Mutating a minibinder against a YadA-like protein

Target, a YadA-like family protein from Burkholderiaceae (possibly one domain of it): MKTAPGNPQVSPGSNSVALGVNSVDDGRPNVVSVGSPTSQRQVINVAPGTEGTDAVNLDQLNGLSTSVSKSLSNQQGQINSLNAQLNQTQQALQQTDTMARQGVAAATALTMVPQVEPGKRISVGFGVGRFAGQSGMAFGASAHITSSSVIKLGIGMSGSNKTYGAGYGLNW

Starting binder: NEEAIEDLEEHQEEGNAFFERLLEILEEESEEDDDDDEDFISTVKKAAKIWNKLVDDLMEELEEEDIEDPIDIVFSYFILLAGV

Here is the predicted structure of the unmutated complex.
């Protein structure tokens, strides 16, 4: 076997294969070389790999690249949707928290509206209250229907929220 | 209803005195940059305005409905105010 110029060459004892004119193994053991560092070749007509140690062809890589790109696009869409839902949930939570605090403030104000005293016929009064950074006010009326009975109405307010109630009592 | 109107005028004045004293205390104890304190002070001021309008409206109703029981007039007012 001749090592004439242009013939494929491998290092002695390398267990390598060099294919084609001017192909070399580059001093690498256990390789198949199809060219040199300065003269590389394509390998064409490669069937799709099916076993774990097979070569893959460009169509298989392009297919994977397309699948990954599609998956990333779908994930970005899901992230965008989740961000929109998170924003909506945060706004709803803040609104619910404010409404709850306002409700308590208004109810507190309602409890502070004084009831009509014994010996009087009617009372009109107000109350104010505060809870967790929210403020409430209330207005109410109460009256003796008889010397032994009381009725009352009240309205509480905090922010844009209103509450109202009525009560009846009998004393003996 | 003349006696009820006089009672309401007295209540209006006493309620306003309460609002004034409460506001003095709140403004004295308030921190300048505390939004929660300023919100409560604003609420008390708004309550004072609503109280005065409420009492004025009740006195007007009592004058217009001279022969009705004051209890009926006052409770009817609050029912209408509640939107029921």
């Amino acid at each position: 076997m001749k090592t004439a110029p242009g013939n494929p060459q491998v290092s002695p004892g390398s267990n390598s294969v060099a294919l084609g004119v001017n192909s070399v193994d580059d001093g690498r053991p256990n390789v198949v070389s199809v060219g040199s560092p300065t003269s590389q070749r394509q390998v064409i007509n490669v069937a799709p790999g099916t076993e774990g140690t097979d070569a893959v062809n460009l169509d298989q890589l392009n297919g994977l690249s397309t699948s990954v790109s599609k998956s990333l696009s779908n994930q970005q869409g899901q992230i965008n949707s989740l961000n929109a839902q998170l924003n909506q949930t945060q706004q709803a939570l803040q609104q619910t928290d404010t409404m709850a605090r306002q409700g308590v403030a208004a109810a507190t104000a309602l409890t502070m509206v004084p009831q009509v005293e014994p010996g009087k016929r009617i009372s009109v009064g107000f109350g104010v209250g505060r809870f967790a950074g929210q403020s409430g006010m209330a207005f109410g009326a109460s009256a003796h229907i008889t010397s032994s009975s009381v009725i009352k109405l009240g309205i509480g307010m905090s922010g844009s929220n209103k509450t109202y109630g009525a009560g009846y009592g009998l004393n003996w | 209803n003349e006696e009820a109107i006089e009672d309401l005028e007295e209540h209006q004045e006493e309620g306003n005195a309460f609002f004034e004293r409460l506001l003095e205390i709140l403004e004295e104890e308030s921190e300048e940059d505390d939004d929660d304190d300023e919100d409560f002070i604003s609420t008390v001021k708004k309550a004072a305005k609503i109280w005065n309008k409420l009492v004025d409206d009740l006195m007007e109703e009592l004058e217009e409905e001279d022969i009705e029981d004051p209890i009926d007039i006052v409770f009817s007012y609050f029912i209408l105010l509640a939107g029921v």

The site is a largely hydrophobic face of the target's β-strands, including I122, V124, F126, M137, F139, L153 and I155, with R121 and R130 offering charged contacts. The binder covers it with three helices. Below, residues numbered 121 or higher are the target's, and those up to 84 are the binder's. All structures and binding outcomes here are computed, not measured. Each mutant is made from the current lead, initially the starting binder, and compared with it.

1. The first mutant changes E to D at position 68, a loop residue with no steady target contact, and I to V at position 71, which lies against R121, I122 and A143 from helix 3. It is predicted to bind about as strongly as the current lead, which stays. V71 loses R121 but keeps the hydrophobic contacts, which may be enough, and D68 remains unengaged.

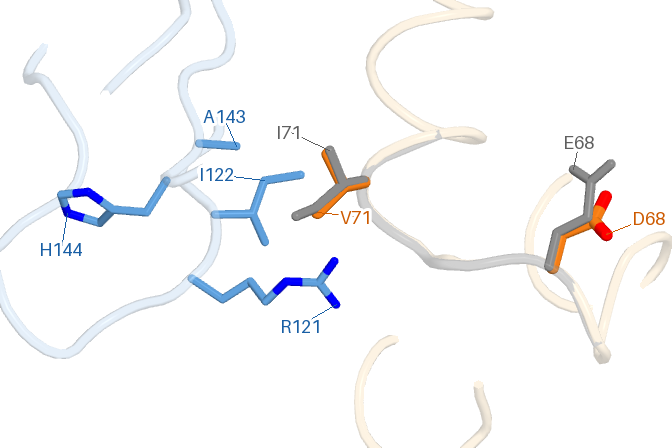
I to V at position 71 and E to D at position 68 near the target's R121, I122 and A143, with old side chains gray, new ones orange and target residues blue. Dashes in these pictures mark polar contacts in a single prediction; the discussion ignores those that don't recur across predictions.

2. Next come F to H at position 19, where helix 1 meets F126, and F to V at position 78, where helix 3 covers V124, F139, G140 and A141. Carrying both, the binder is predicted to bind far worse, and no reliable pose emerges. Glycine and alanine leave a hollow that a ring can fill and valine probably cannot, though the more polar H19 may share the blame.

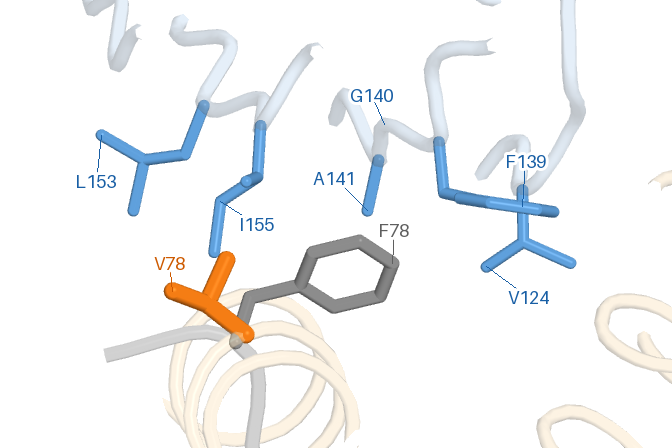
F to V at position 78, with the target's V124, F139, G140 and A141.

3. F to P at position 19 replaces the ring on F126, and L to A at position 81 shortens the side chain touching I155. If these mutations are made, binding is likely to be far poorer. The complex cannot be modelled with confidence. Proline tends to disrupt helices, making it a suspect, but its effect is not isolated.

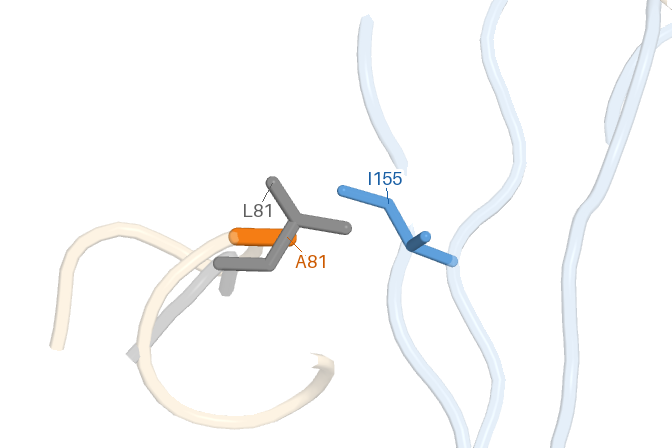
L to A at position 81, with the target's I155.

4. This mutant combines V to T at position 44 and E to D at position 68, neither steadily in contact, with V to A at position 74, which rests on I122. For binding, the set is predicted to be very harmful. D68 gains a salt bridge to R121, but A74 only grazes I122, A141 and A143, T44 hardly reaches V128, and W51 loses F139. Since D68 was tolerated in mutant 1, thinner hydrophobic packing is a likelier cause.

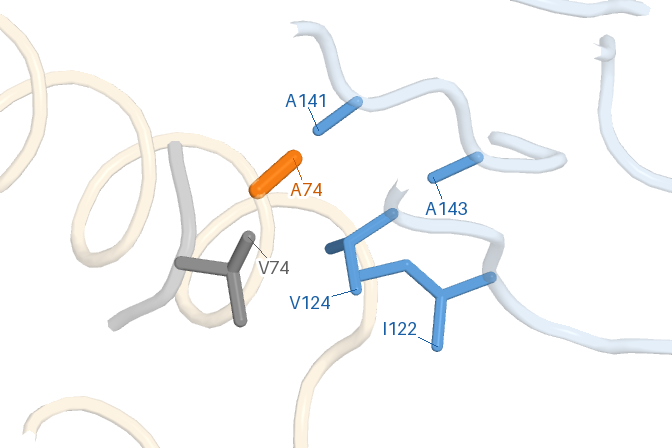
V to A at position 74, with the target's I122, A141 and A143.

5. Helix 2 takes D to M at position 39, which hydrogen-bonds to S135, and I to F at position 50, which contacts M137 and F139. The mutant is predicted to bind about as strongly as the current lead and is set aside. M39 now leans on Q134, and F50 on F139 and M157, so the trades may roughly balance.

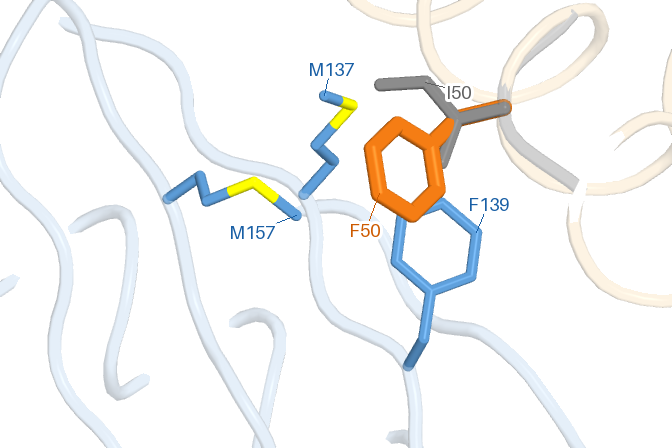
I to F at position 50, with the target's M137, F139 and M157.

6. F to L at position 18 and F to L at position 19 replace neighboring rings that both touch F126. With these, the binder is expected to bind worse. L19 keeps the contact but L18 does not, suggesting that leucine is a poor substitute for this cluster of aromatic rings.

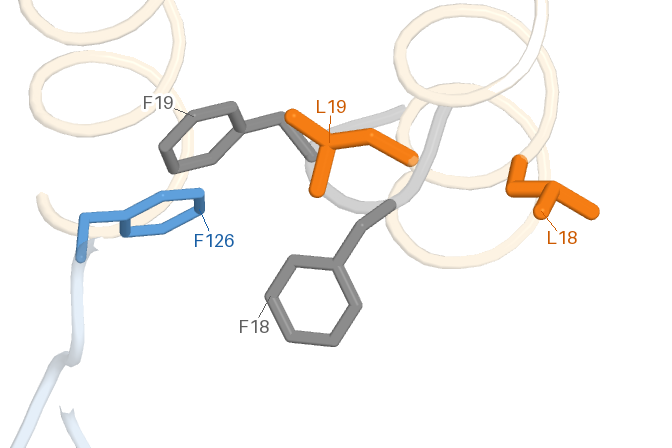
F to L at positions 18 and 19, with the target's F126.

7. The mutations are N to S at position 1, with no steady contact; I to M at position 50, on M137 and F139; and W to N at position 51, spanning V124, G125, F126 and F139. Binding is likely to be comparable, so the current lead stays. M50 keeps its partners, N51 touches only F126, and the binder shifts, bringing I71 onto I145 and I151. Repacking may compensate for the missing tryptophan.

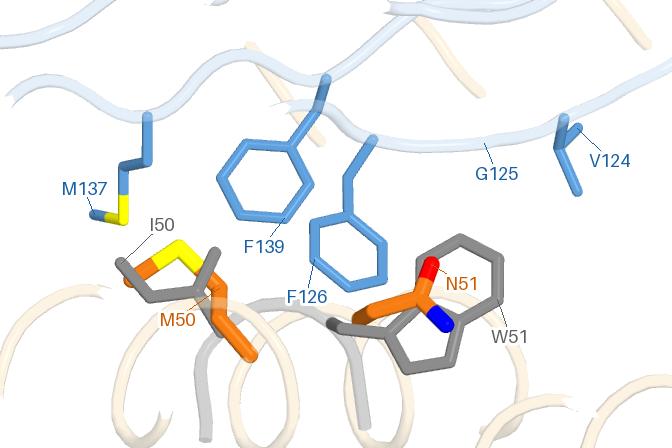
W to N at position 51 and I to M at position 50, with the target's V124, F126, M137 and F139.

8. Helix 3 receives I to V at position 71 (on R121, I122 and A143), I to L at position 79 (on L153) and A to P at position 82 (on I155 and Y164). The predicted effect is negligible, and none is kept. V71 and L79 preserve their contacts, while P82 loses its own. Proline may cost little so near the chain's end.

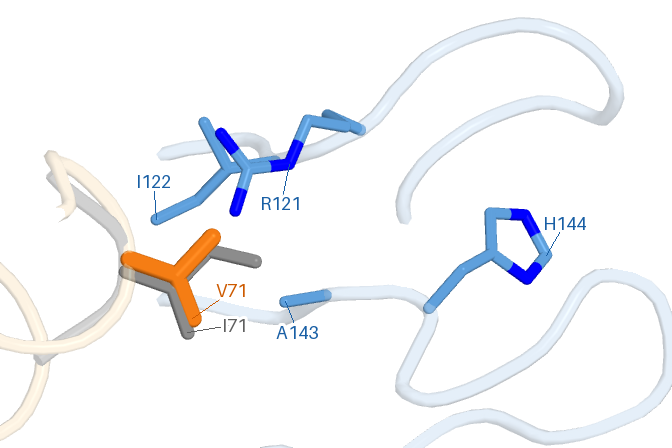
I to V at position 71, with the target's R121, I122 and A143.

9. Helix 2 takes T to Q at position 43 (on S135, G136 and M137), I to F at position 50 (on M137 and F139) and W to Y at position 51 (on V124 through F126, and F139). This binder is predicted to bind far more weakly, with no dependable pose. F50 was tolerated in mutant 5, so the longer Q43, Y51 or crowding between adjacent rings may be responsible.

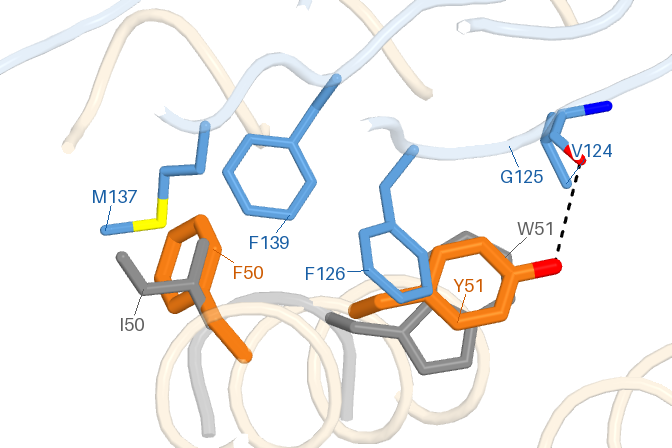
W to Y at position 51 and I to F at position 50, with the target's V124, F126, M137 and F139.

10. F to L at position 18, beside F126, is paired with F to I at position 78, over the hollow at G140 and A141. Carrying these, the binder is modelled as binding worse. L18 again misses F126, and I78 leaves the hollow for L153. Hydrophobicity alone apparently does not replace the reach of these rings.

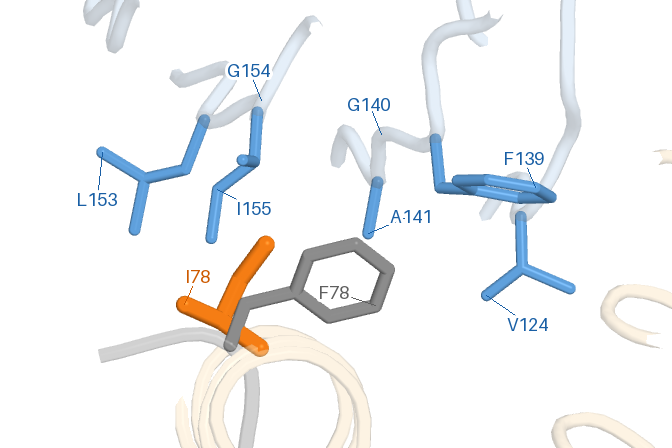
F to I at position 78, with the target's F139, G140, A141 and L153.

11. This mutant has A to L at position 47 (against M137), P to M at position 70 (grazing R121 and I122) and F to N at position 78 (over the hollow). Binding is likely to be far poorer, and no trustworthy pose is found. A polar N78 would suit that nonpolar patch badly, although the other mutations could contribute.

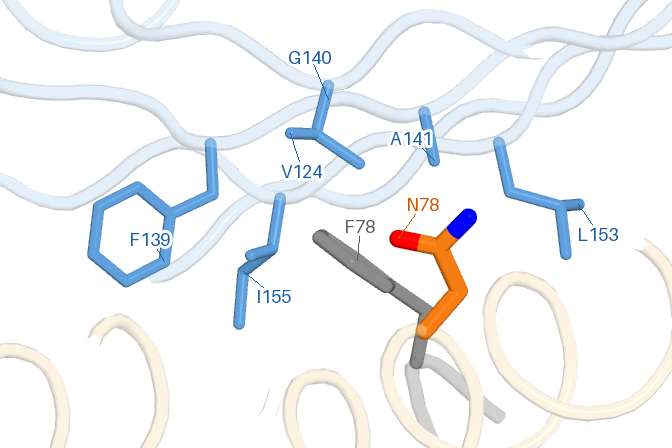
F to N at position 78, with the target's V124, F139, G140 and A141.

12. K to W at position 46, on M137, accompanies F to E at position 75, which spans A141 through A143 and I151 through L153. The pair is predicted to harm binding. W46 still meets M137, but E75 makes no steady contact and the pose shifts. A charged side chain is probably unwelcome beside this hydrophobic surface.

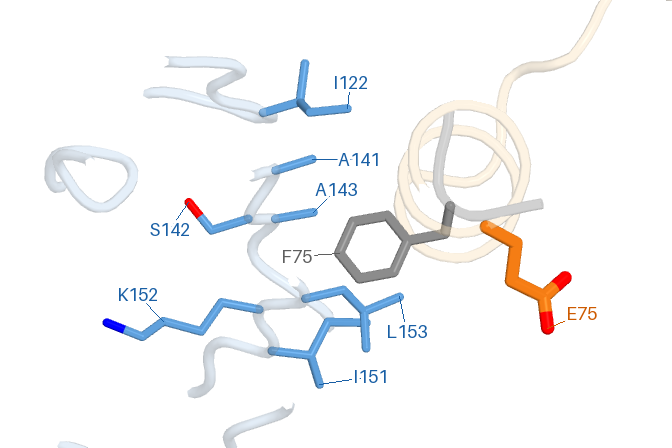
F to E at position 75, with the target's A141, A143, I151 and L153.

13. Here the mutations are D to N at position 39, hydrogen-bonded to S135; W to N at position 51, on V124 through F126 and F139; and L to I at position 62, with no steady contact. This binder is predicted to bind more strongly and becomes the current lead, with all three carried forward. N39 keeps the hydrogen bond, N51 touches F126, and I62 stays unengaged. The pose shifts: L8 and H11 reach V124, and Y77 now covers the hollow F78 held at the start. The new fit may explain the gain, but N51 brought none in mutant 7, so no single mutation earns the credit.

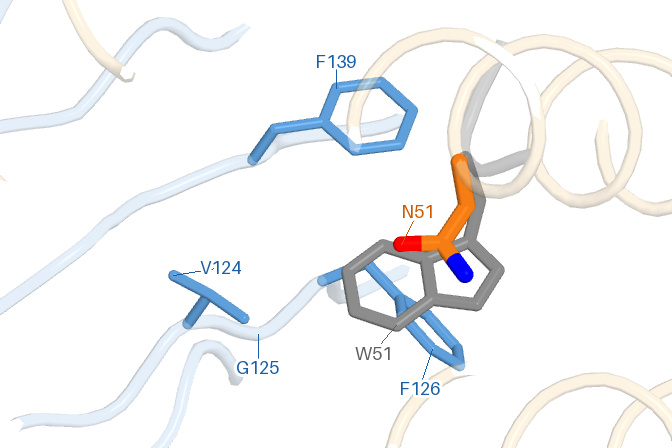
W to N at position 51, with the target's V124, G125, F126 and F139.

14. The next mutant has N to S at position 1 (grazing R121), Y to F at position 77 (on V124, F139, G140 and A141) and L to A at position 81 (on F139, G154 and I155). It is expected to bind like the current lead, which stays. F77 keeps the same partners, suggesting that the ring matters more than the hydroxyl. S1 is unengaged and A81 makes only light contact, perhaps offset by a new backbone hydrogen bond from A82 to K162.

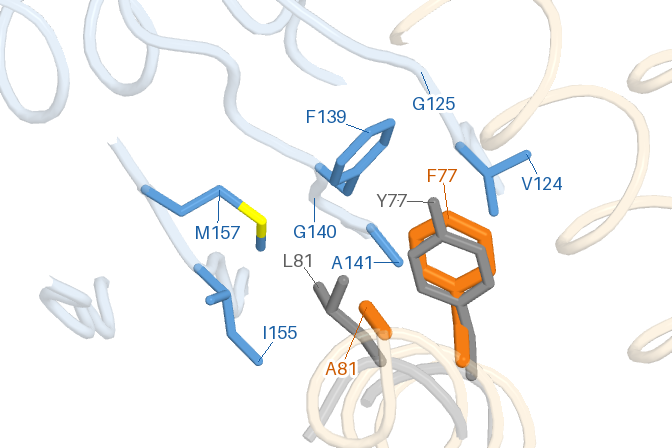
Y to F at position 77 and L to A at position 81, with the target's V124, F139, A141 and I155.

15. H to Y at position 11, on V124, comes with F to I at position 75, which in this pose touches only L153. With both, binding is likely to be better, and this mutant becomes the current lead. Y11 extends across V124, G125 and F126, where W51 once lay, while I75 has no steady contact. The larger ring plausibly supplies the gain, though it is not tested alone.

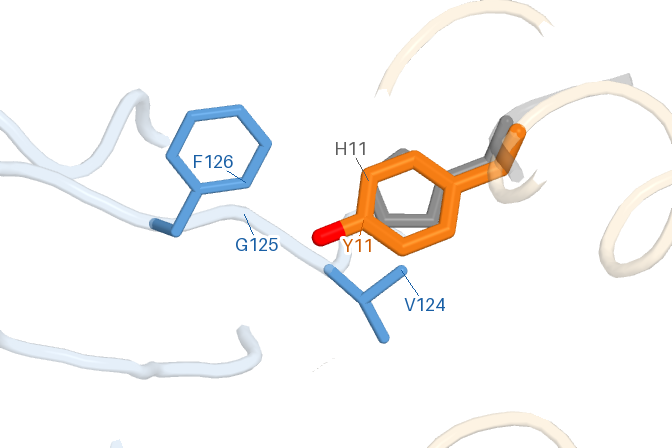
H to Y at position 11, with the target's V124, G125 and F126.

Mutant 15 is the best design overall and is predicted to bind far better than the start. It carries Y11, N39, N51, I62 and I75.

Final binder: NEEAIEDLEEYQEEGNAFFERLLEILEEESEEDDDDDENFISTVKKAAKINNKLVDDLMEEIEEEDIEDPIDIVISYFILLAGV

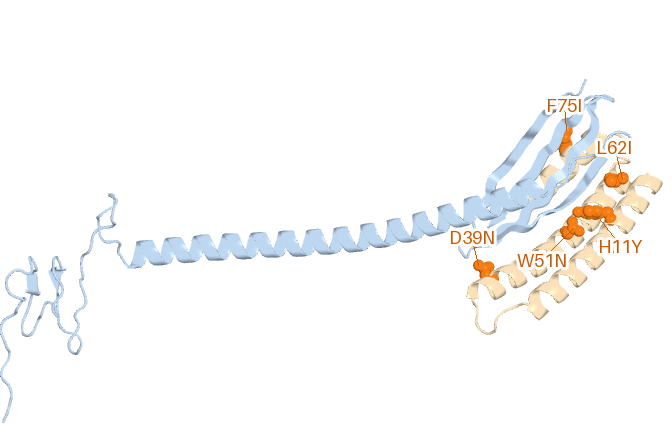
The final complex, with the target pale blue, the binder pale orange and side chains that differ from the start as orange spheres.

The predictions favor aromatic rings laid across this target's strands: binder Y11, F18 and F19 around F126, Y or F at position 77 over the G140 and A141 hollow, and F78 against L153 and I155. Hydrophobic I50, L54, V74 and L81 fill in around M137, F139, I122 and I155. At the polar edge, D37 pairs with R130, and N39 hydrogen-bonds to the backbone of G133.

The predictions disfavor mutants that replace F18, F19 or F78, shrink V74, or put a charge at position 75, although each such change came with others. Large rings at positions 51 and 75 appear dispensable when the binder repacks to keep the hydrophobic face covered.